The binder covered a patch of helices, an adjoining strand and nearby loops on tRNA (carboxymethyluridine(34)-5-O)-methyltransferase from Schizosaccharomyces pombe, a surface that mixes glutamates with hydrophobic and polar side chains. All structures described here, and all gains, losses and ties in binding, were computed rather than measured.

Target sequence: MEIEYENEYVHQVYDKIATHFSDTRYKPWPVVEKFLKSLPLGSVGVDIGCGNGKYQKVNPNVYMIGSDRCVKLVKIASNLGPMVISDGLHVPHPSNRFDFALSIAVIHHFSNENRRLQAVQEVLRPLVKGGKALFFVWALEQKNSRRGFSEDGPQDVYVPWILKRQYEYPNAKPEELKGHDPAENIAYQRYYHLFRKGELNELVETAGGSILEHGYDRDNWWVIAEKN

The starting binder was a 122-residue nanobody: QVQLVESGGALVQPGGSLRLSCAASGFTVRGSLMRWYRQAPGKEREWVATISRGGSLMAYEDSVKGRFTISRDDARNTVYLQMNSLKPEDTAVYYCAKVDPYGSRSSYSISWGQGTQVTVSS

A model of the two together, with the target as the first chain:
């Protein structure tokens, strides 16, 4: 049930929207940039659920291996650095080997609490003792949400992605798309679990991590954790 | 005053089982972040297992996963660690902990019990 659910409402959707998604995802978020730039020279880390690899070049003084389940995103990301195709619940890295890890906008796609906990544990597992992980997830408590999300709404939602016609027909010429009615664009629904305040903190702590910092940024909750 | 009292530690043979208990007073385990840690001779204290505040999520250190089970009894205000398939590497003093996670600084407040000795040897 949960694996098939994630296949339909997460993985298959990202397979269809990968190029469009990548073209809109290039600017580093400030908290992630600050985290990466604070790392010691020569740090070795992982970016689990790296998407198009937009964080790969933020700090040239670190070595970071990206991974994502979406083959199309990994192909794009591989132009920026070392990459592996993998499931976020079974990353192909040994335990206790890395100085840092990123999990940016990934955990909220797992369909139940135990799978989200397993995903958090899998981010911490490759870290050495004292290694640091940065997590970002979408907040339930969104300020000025254009989608109407608020603390009074449901945590489990579908978030539409309206695929622009040029990505549906990548070989079409501009004049072949003229007169297109935007209401006819294909809408793909992505499953999200919107996190309550403190919920990510609890998952990280249940997973055996220690929280060094946490906060709210651009409708996301984030946590910097240390592996014990 | 927060107090945690561990019991149930013993000498057992490899492959054996033990159940550790942690009796809590001065607070309720329901709604609290409770963990087990262990410290082998000459080593630093290490995390073993956590039960979430709601009691519905449990997580384990890799080397004990599948062998150890954390649980709690809210009526008795007690946390348990069921340890099966014990190995010599599990020999340690086991500590129950109440973890008060906070805040904008990286300072955690951890309340420790005095520990209970588990020895696994043939």
């Amino acid at each position: 049930m949960e694996i098939e659910y994630e296949n339909e409402y997460v993985h298959q959707v990202y397979d269809k929207i990968a190029t469009h998604f990548s073209d809109t995802r290039y600017k580093p978020w400030p908290v992630v940039e600050k985290f990466l730039k604070s790392l010691p020279l020569g740090s070795v880390g992982v970016d689990i659920g790296c998407g198009n690899g937009k964080y790969q070049k933020v700090n040239p003084n670190v070595y970071m291996i990206g991974s994502d389940r979406c083959v199309k995103l990994v192909k794009i990301a591989s132009n920026l650095g070392p990459m592996v195709i993998s499931d976020g619940l079974h990353v192909p890295h040994p335990s206790n080997r890395f100085d840092f890890a990123l999990s940016i906008a990934v955990i909220h796609h797992f369909s139940n609490e135990n799978r989200r906990l397993q995903a958090v544990q899998e981010v911490l597992r490759p870290l050495v003792k004292g290694g640091k992980a940065l997590f970002f997830v979408w907040a339930l408590e969104q300020k000025n949400s254009r989608r109407g999300f608020s603390e009074d709404g449901p945590q489990d939602v579908y978030v539409p992605w309206i695929l622009k016609r040029q990505y549906e027909y990548p070989n079409a010429k501009p004049e072949e798309l003229k007169g297109h009615d935007p209401a006819e664009n294909i809408a793909y629904q992505r499953y999200y679990h919107l996190f309550r305040k403190g919920e990510l903190n609890e998952l990280v702590e249940t997973a055996g991590g220690s929280i060094l910092e946490h906060g709210y940024d651009r409708d996301n909750w984030w946590v910097i954790a240390e592996k014990n | 005053q927060v107090q945690l009292v561990e019991s149930g530690g013993a000498l057992v043979q490899p492959g054996g089982s033990l159940r550790l208990s942690c009796a809590a007073s001065g607070f309720t385990v329901r709604g609290s972040l409770m963990r087990w840690y262990r410290q082998a001779p000459g080593k630093e204290r290490e995390w073993v297992a956590t039960i979430s505040r709601g009691g519905s999520l449990m997580a384990y250190e890799d080397s004990v996963k599948g062998r150890f089970t954390i649980s709690r009894d809210d009526a008795r205000n007690t946390v348990y660690l069921q340890m099966n398939s014990l190995k010599p590497e599990d020999t340690a003093v086991y500590y129950c902990a109440k973890v008060d996670p906070y805040g904008s600084r990286s300072s955690y407040s951890i309340s420790w019990g005095q520990g209970t000795q588990v020895t696994v040897s043939s």

Numbering runs sequentially along each chain and follows no antibody scheme. At the start, the nanobody's CDR2 lay against target helix residues E113, N114, L117, E202 and T206, while R35 of CDR1 hydrogen-bonded to the target backbone at E205 and G209. CDR3 reached target E205 and the strand from S210 to L212. Each variant was compared with its parent, the best design at that point, and its mutations were kept only if it improved on that parent.

Introduced into the starting design, T50S+L57N+S104V was predicted to impair binding severely. Binder T50 had rested on target T206, and L57 on target E113, N114 and L117, while S104 only grazed target L212. The variant could not be placed reliably, so its contacts are unknown. Losing leucine's hydrophobic cover over the helix is a plausible cause, though the three mutations were not separated.

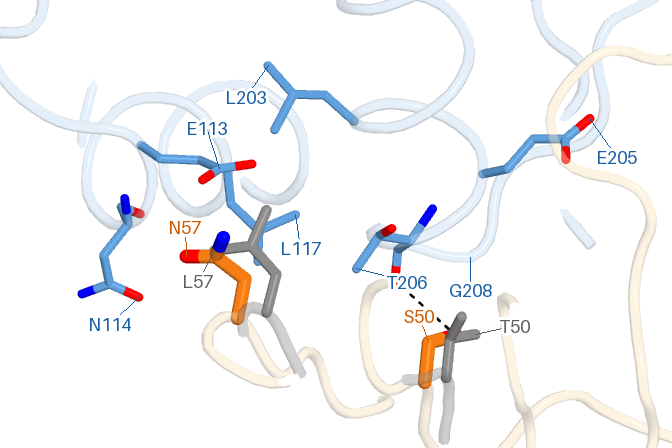
Binder L57N and T50S near target E113, N114, L117 and T206, with old side chains in gray, new ones in orange and target residues in blue. Each close-up shows one of several predicted models, with close polar atoms joined by dashes; the text goes by what most predictions agree on, which may be fewer bonds.

For M58D+S106F, the computed result was weaker binding. Binder position 58 stayed at the fringe of target L117 and T206, and F106 lay against target E213 where serine had met L212. Binder S52 and S104 gained contacts, but D62 lost its hydrogen bond to target S95. An added carboxylate near an acidic surface, or a phenyl ring beside a glutamate, may have been unfavorable.

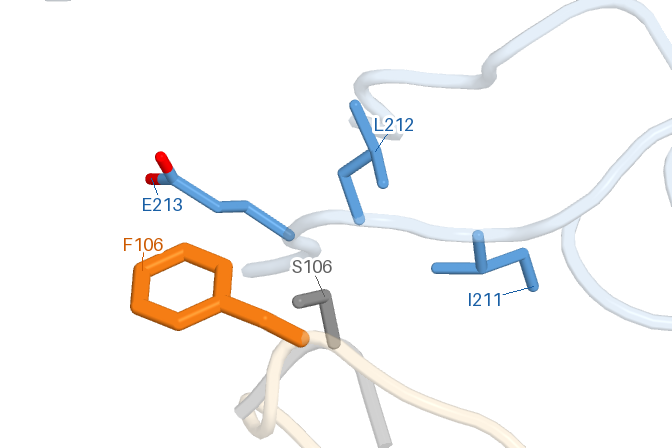
Binder S106F with target I211, L212 and E213.

The T50Y+A59N variant was expected to bind far less tightly than the parent. Both original residues had touched target T206, and A59 also met target L117. No dependable pose emerged afterward. Both replacements are larger, which suggests limited room between CDR2 and the helices, although either could have been responsible.

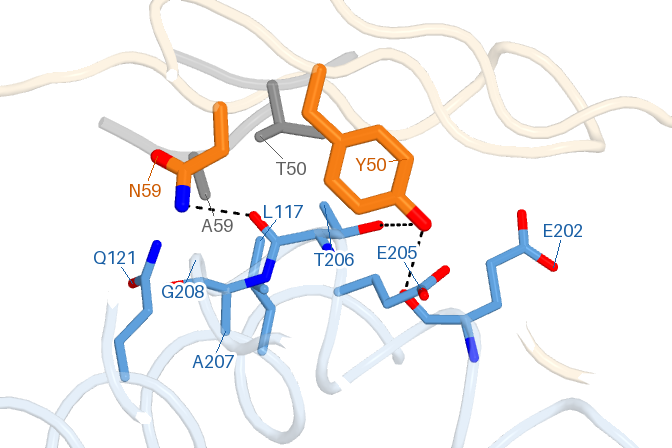
Binder A59N and T50Y with target residues including L117, Q121 and T206.

Swapped into the parent, M58W+Y108Q left predicted binding about the same. Tryptophan at binder position 58 remained as peripheral as methionine. Q108 kept the hydrogen bond and packing with target E205 but gave up tyrosine's contacts with target S210 and I211. Among other shifts, binder R53 gained a salt bridge to target E202. The aromatic ring at 108 thus seemed dispensable, or its loss was offset elsewhere.

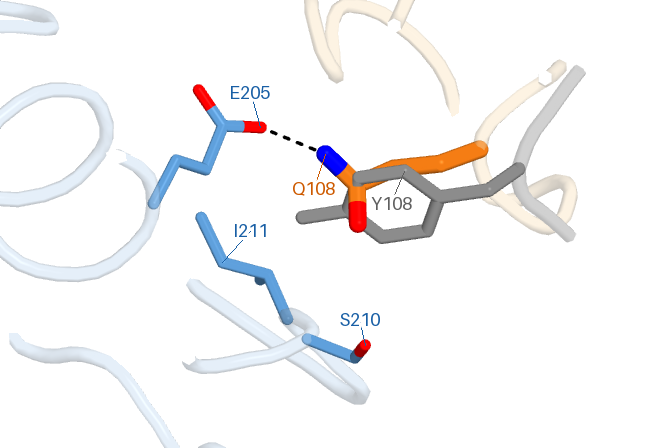
Binder Y108Q with target E205, S210 and I211.

Tighter binding was computed for S106G+S107P+Y108S, which became the parent. Binder G106 let go of target L212, P107 brushed target I211 and L212, and S108 retained only a hydrogen bond to target E205. These sparser contacts do not explain the gain. A flexible glycine beside a rigid proline may have given CDR3 a shape better suited to the strand.

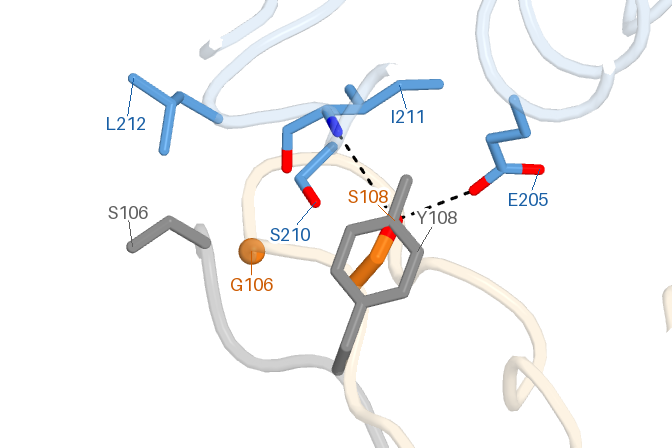
Binder Y108S and S106G with target E205, S210, I211 and L212.

The R35L+S108M variant was predicted to hold the target far more weakly than its new parent. Binder R35 had hydrogen-bonded to the target backbone at E205 and G209, and S108 had bonded to target E205. Neither leucine nor methionine can replace such side-chain bonds, and the variant found no convincing placement. Removing two polar attachments around the same glutamate probably explains the loss.

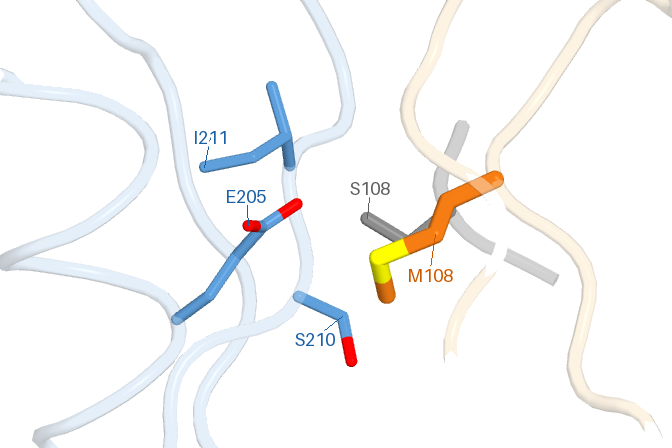
Binder S108M with target E205, S210 and I211.

Placed in the parent, S56G+P107S made no appreciable difference to modelled binding. Binder position 56 lost a glancing contact with target E113, and S107 settled against target L212. Target E205 gained a salt bridge from binder R35 and packing from V99, without a net benefit. Proline at 107 was apparently not essential in this setting.

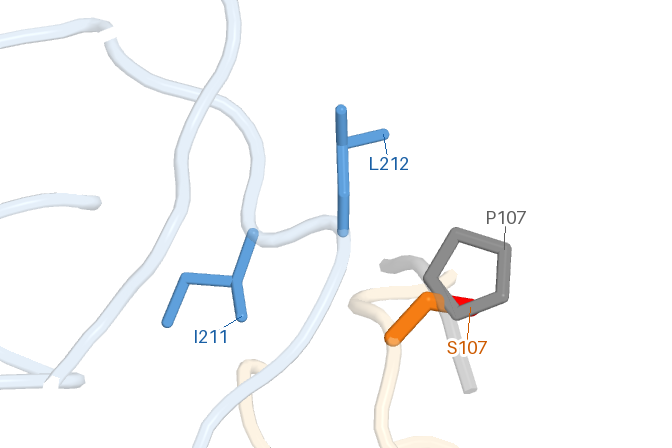
Binder P107S with target I211 and L212.

The calculation for G106I+P107F gave weaker binding. Binder I106 reached target S210, where glycine had made no stable contact, while F107 left target I211 and L212 and only skimmed N228. Contacts were also gained elsewhere, so lost packing is a poor explanation. Two bulky side chains may instead have disturbed the turn of the loop.

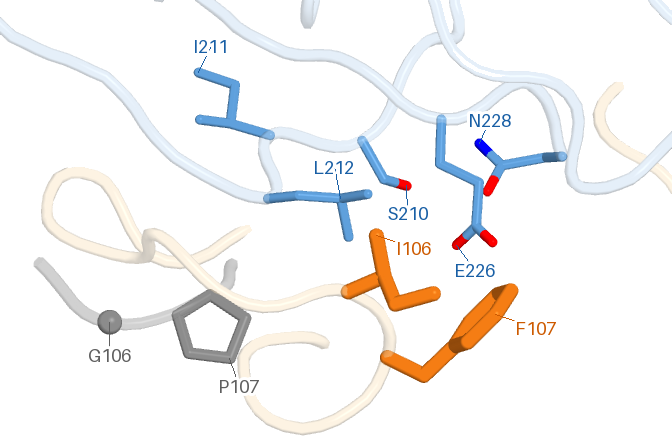
Binder G106I and P107F near target S210, I211, L212 and N228, with the old binder laid onto the new pose.

The G54E+Y102G variant was expected to bind about as well as the parent. Binder E54 brought a negative charge close to target E202, and G102 gave up tyrosine's packing along target I211 through H214. Both changes look costly, and the contacts do not readily explain the tie. New packing of binder A59 on target Q121 and binder D62 on target R125 may have compensated.

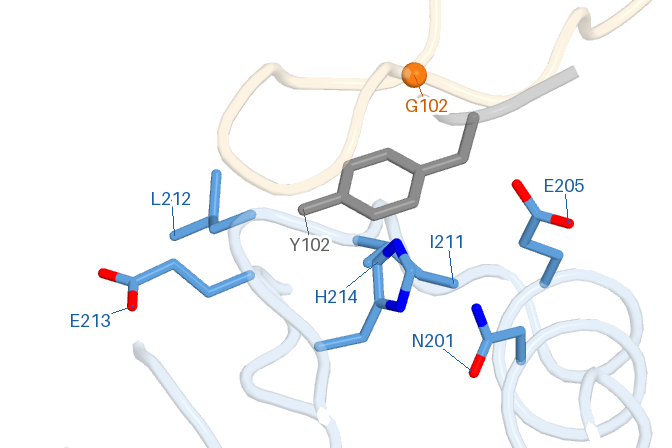
Binder Y102G with target N201, E205 and I211 through H214.

Built into the parent, M58T+Y102P strengthened predicted binding, and both mutations were carried forward. Binder T58, like methionine, scarcely reached target L117. P102 kept contact with target I211 and H214 while releasing L212 and E213. Proline restricts the backbone and may have steadied CDR3 against the strand, but a contribution from T58 cannot be excluded.

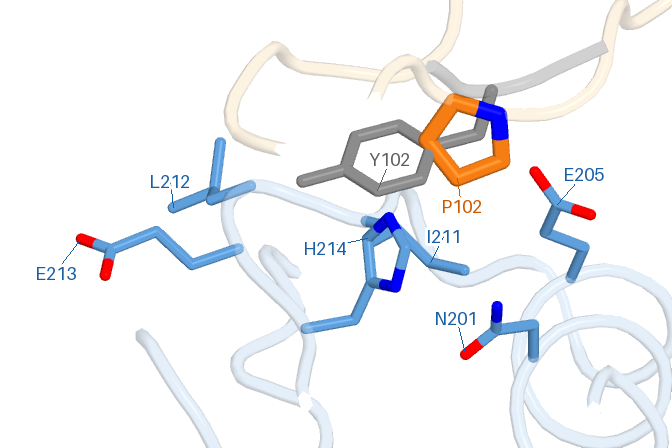
Binder Y102P with target N201, E205 and I211 through H214.

Much weaker binding was computed for R35K+A59K+G103T. In the parent, R35 bonded to the backbone of target E205 and G209, A59 sat against target T206, and the G103 backbone bonded to target H214. The variant had no trustworthy pose. Lysine keeps arginine's charge but lacks its broad, planar set of hydrogen-bond donors, which may matter for bridging backbone carbonyls. Crowding at 59 or lost flexibility at 103 could also have contributed.

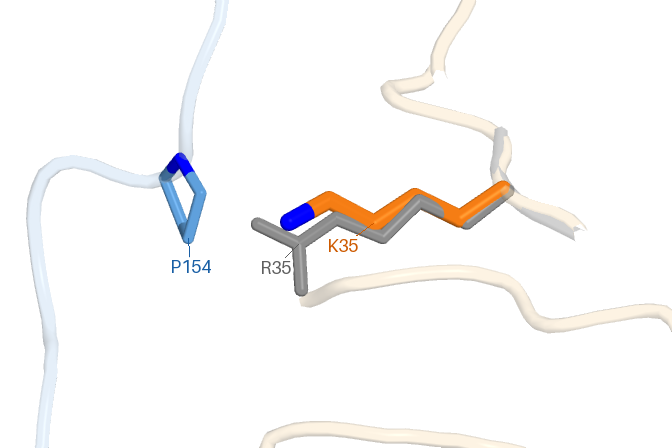
Binder R35K with target P154, the old binder laid onto the new pose.

The P102S+G106V+S108K variant was predicted to bind much less tightly than the parent. Binder S102 gained a hydrogen bond to target E205 but left H214, and V106 lay on target I211 and L212, while binder P107 lost its L212 contact. K108 bonded to target S210, giving up serine's bond to target E205 and the backbone pairing with I211. The loop appeared to have slipped along the strand, and the added positive charge found no salt bridge.

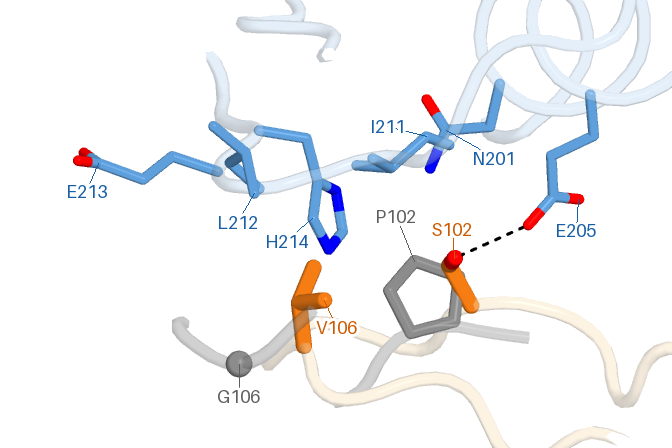
Binder P102S and G106V with target residues including E205, I211, L212 and H214.

Added to the parent, G55S+P101L improved modelled binding, and this variant became the parent. Binder position 55 had no lasting target contact before or after. L101 packed against target E202 and E205, where the parent's proline had made no stable contact, and binder R35 gained a salt bridge to E205. Leucine may suit this spot by covering the glutamates' methylene groups, although it was never tested alone.

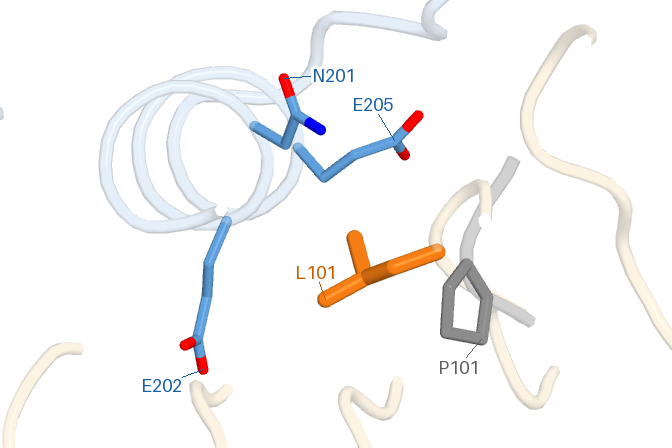
Binder P101L with target N201, E202 and E205.

For P102Y+P107S, the prediction was weaker binding. Binder Y102 hydrogen-bonded to target N201 and still touched H214 but lost I211, while S107 preserved the contact with target L212. Elsewhere, gains came with losses, including binder V99 on target E205. Because P107S had been tolerated earlier, the loss of P102 is the likelier cause, though removing both prolines may have loosened the loop.

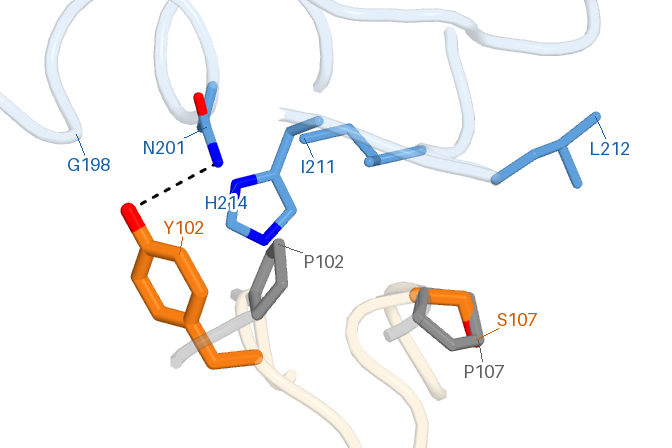
Binder P102Y and P107S with target residues including N201, I211, L212 and H214.

The G31S+G103E+I110V variant was expected to bind much as the parent did. None of the new residues held a steady contact with the target. The backbone hydrogen bond from binder G103 to target H214 disappeared, but the binder's S104 backbone formed one instead, which plausibly made up for it.

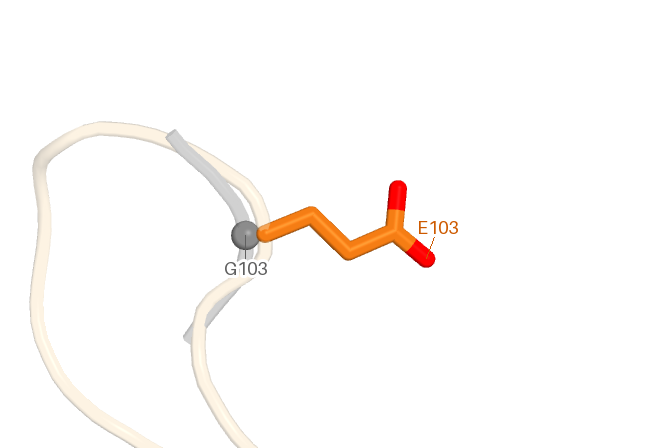
Binder G103E, with no target residue close enough to be drawn.

The best design overall was the one produced by G55S+P101L. It carried G55S+M58T+P101L+Y102P+S106G+S107P+Y108S and was predicted, with a confidently modelled interface, to bind far better than the starting nanobody.

Final sequence: QVQLVESGGALVQPGGSLRLSCAASGFTVRGSLMRWYRQAPGKEREWVATISRGSSLTAYEDSVKGRFTISRDDARNTVYLQMNSLKPEDTAVYYCAKVDLPGSRGPSSISWGQGTQVTVSS

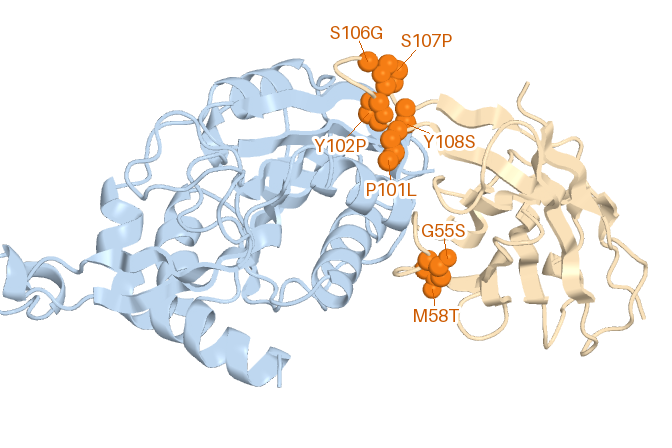
The final complex, with the target in pale blue, the binder in pale orange and side chains that differ from the start as orange spheres.

The predictions favored a binder organized around target E205 and the neighboring strand. Arginine at binder position 35 supplied backbone hydrogen bonds and a salt bridge, L33, V99 and L101 surrounded the glutamate with aliphatic side chains, and a small polar residue at 108 bonded to it while pairing with the backbone of target I211. Along the strand, the preferred CDR3 had proline at 102 and glycine at 106, with proline or serine tolerated at 107. On the helices, the best design kept small residues at binder positions 50, 52 and 59, leucine at 57 against target L117, and arginine at 53 opposite target E202. Framework E44 paired with target K129 and W47 covered target A207 and G208, though neither was varied.

The predictions disfavored variants that replaced binder R35, altered T50 together with L57 or A59, put large or branched hydrophobic residues at 106, or placed methionine or lysine at 108. All of these were tested in combinations, so the warnings are firmer for those combinations than for any single mutation.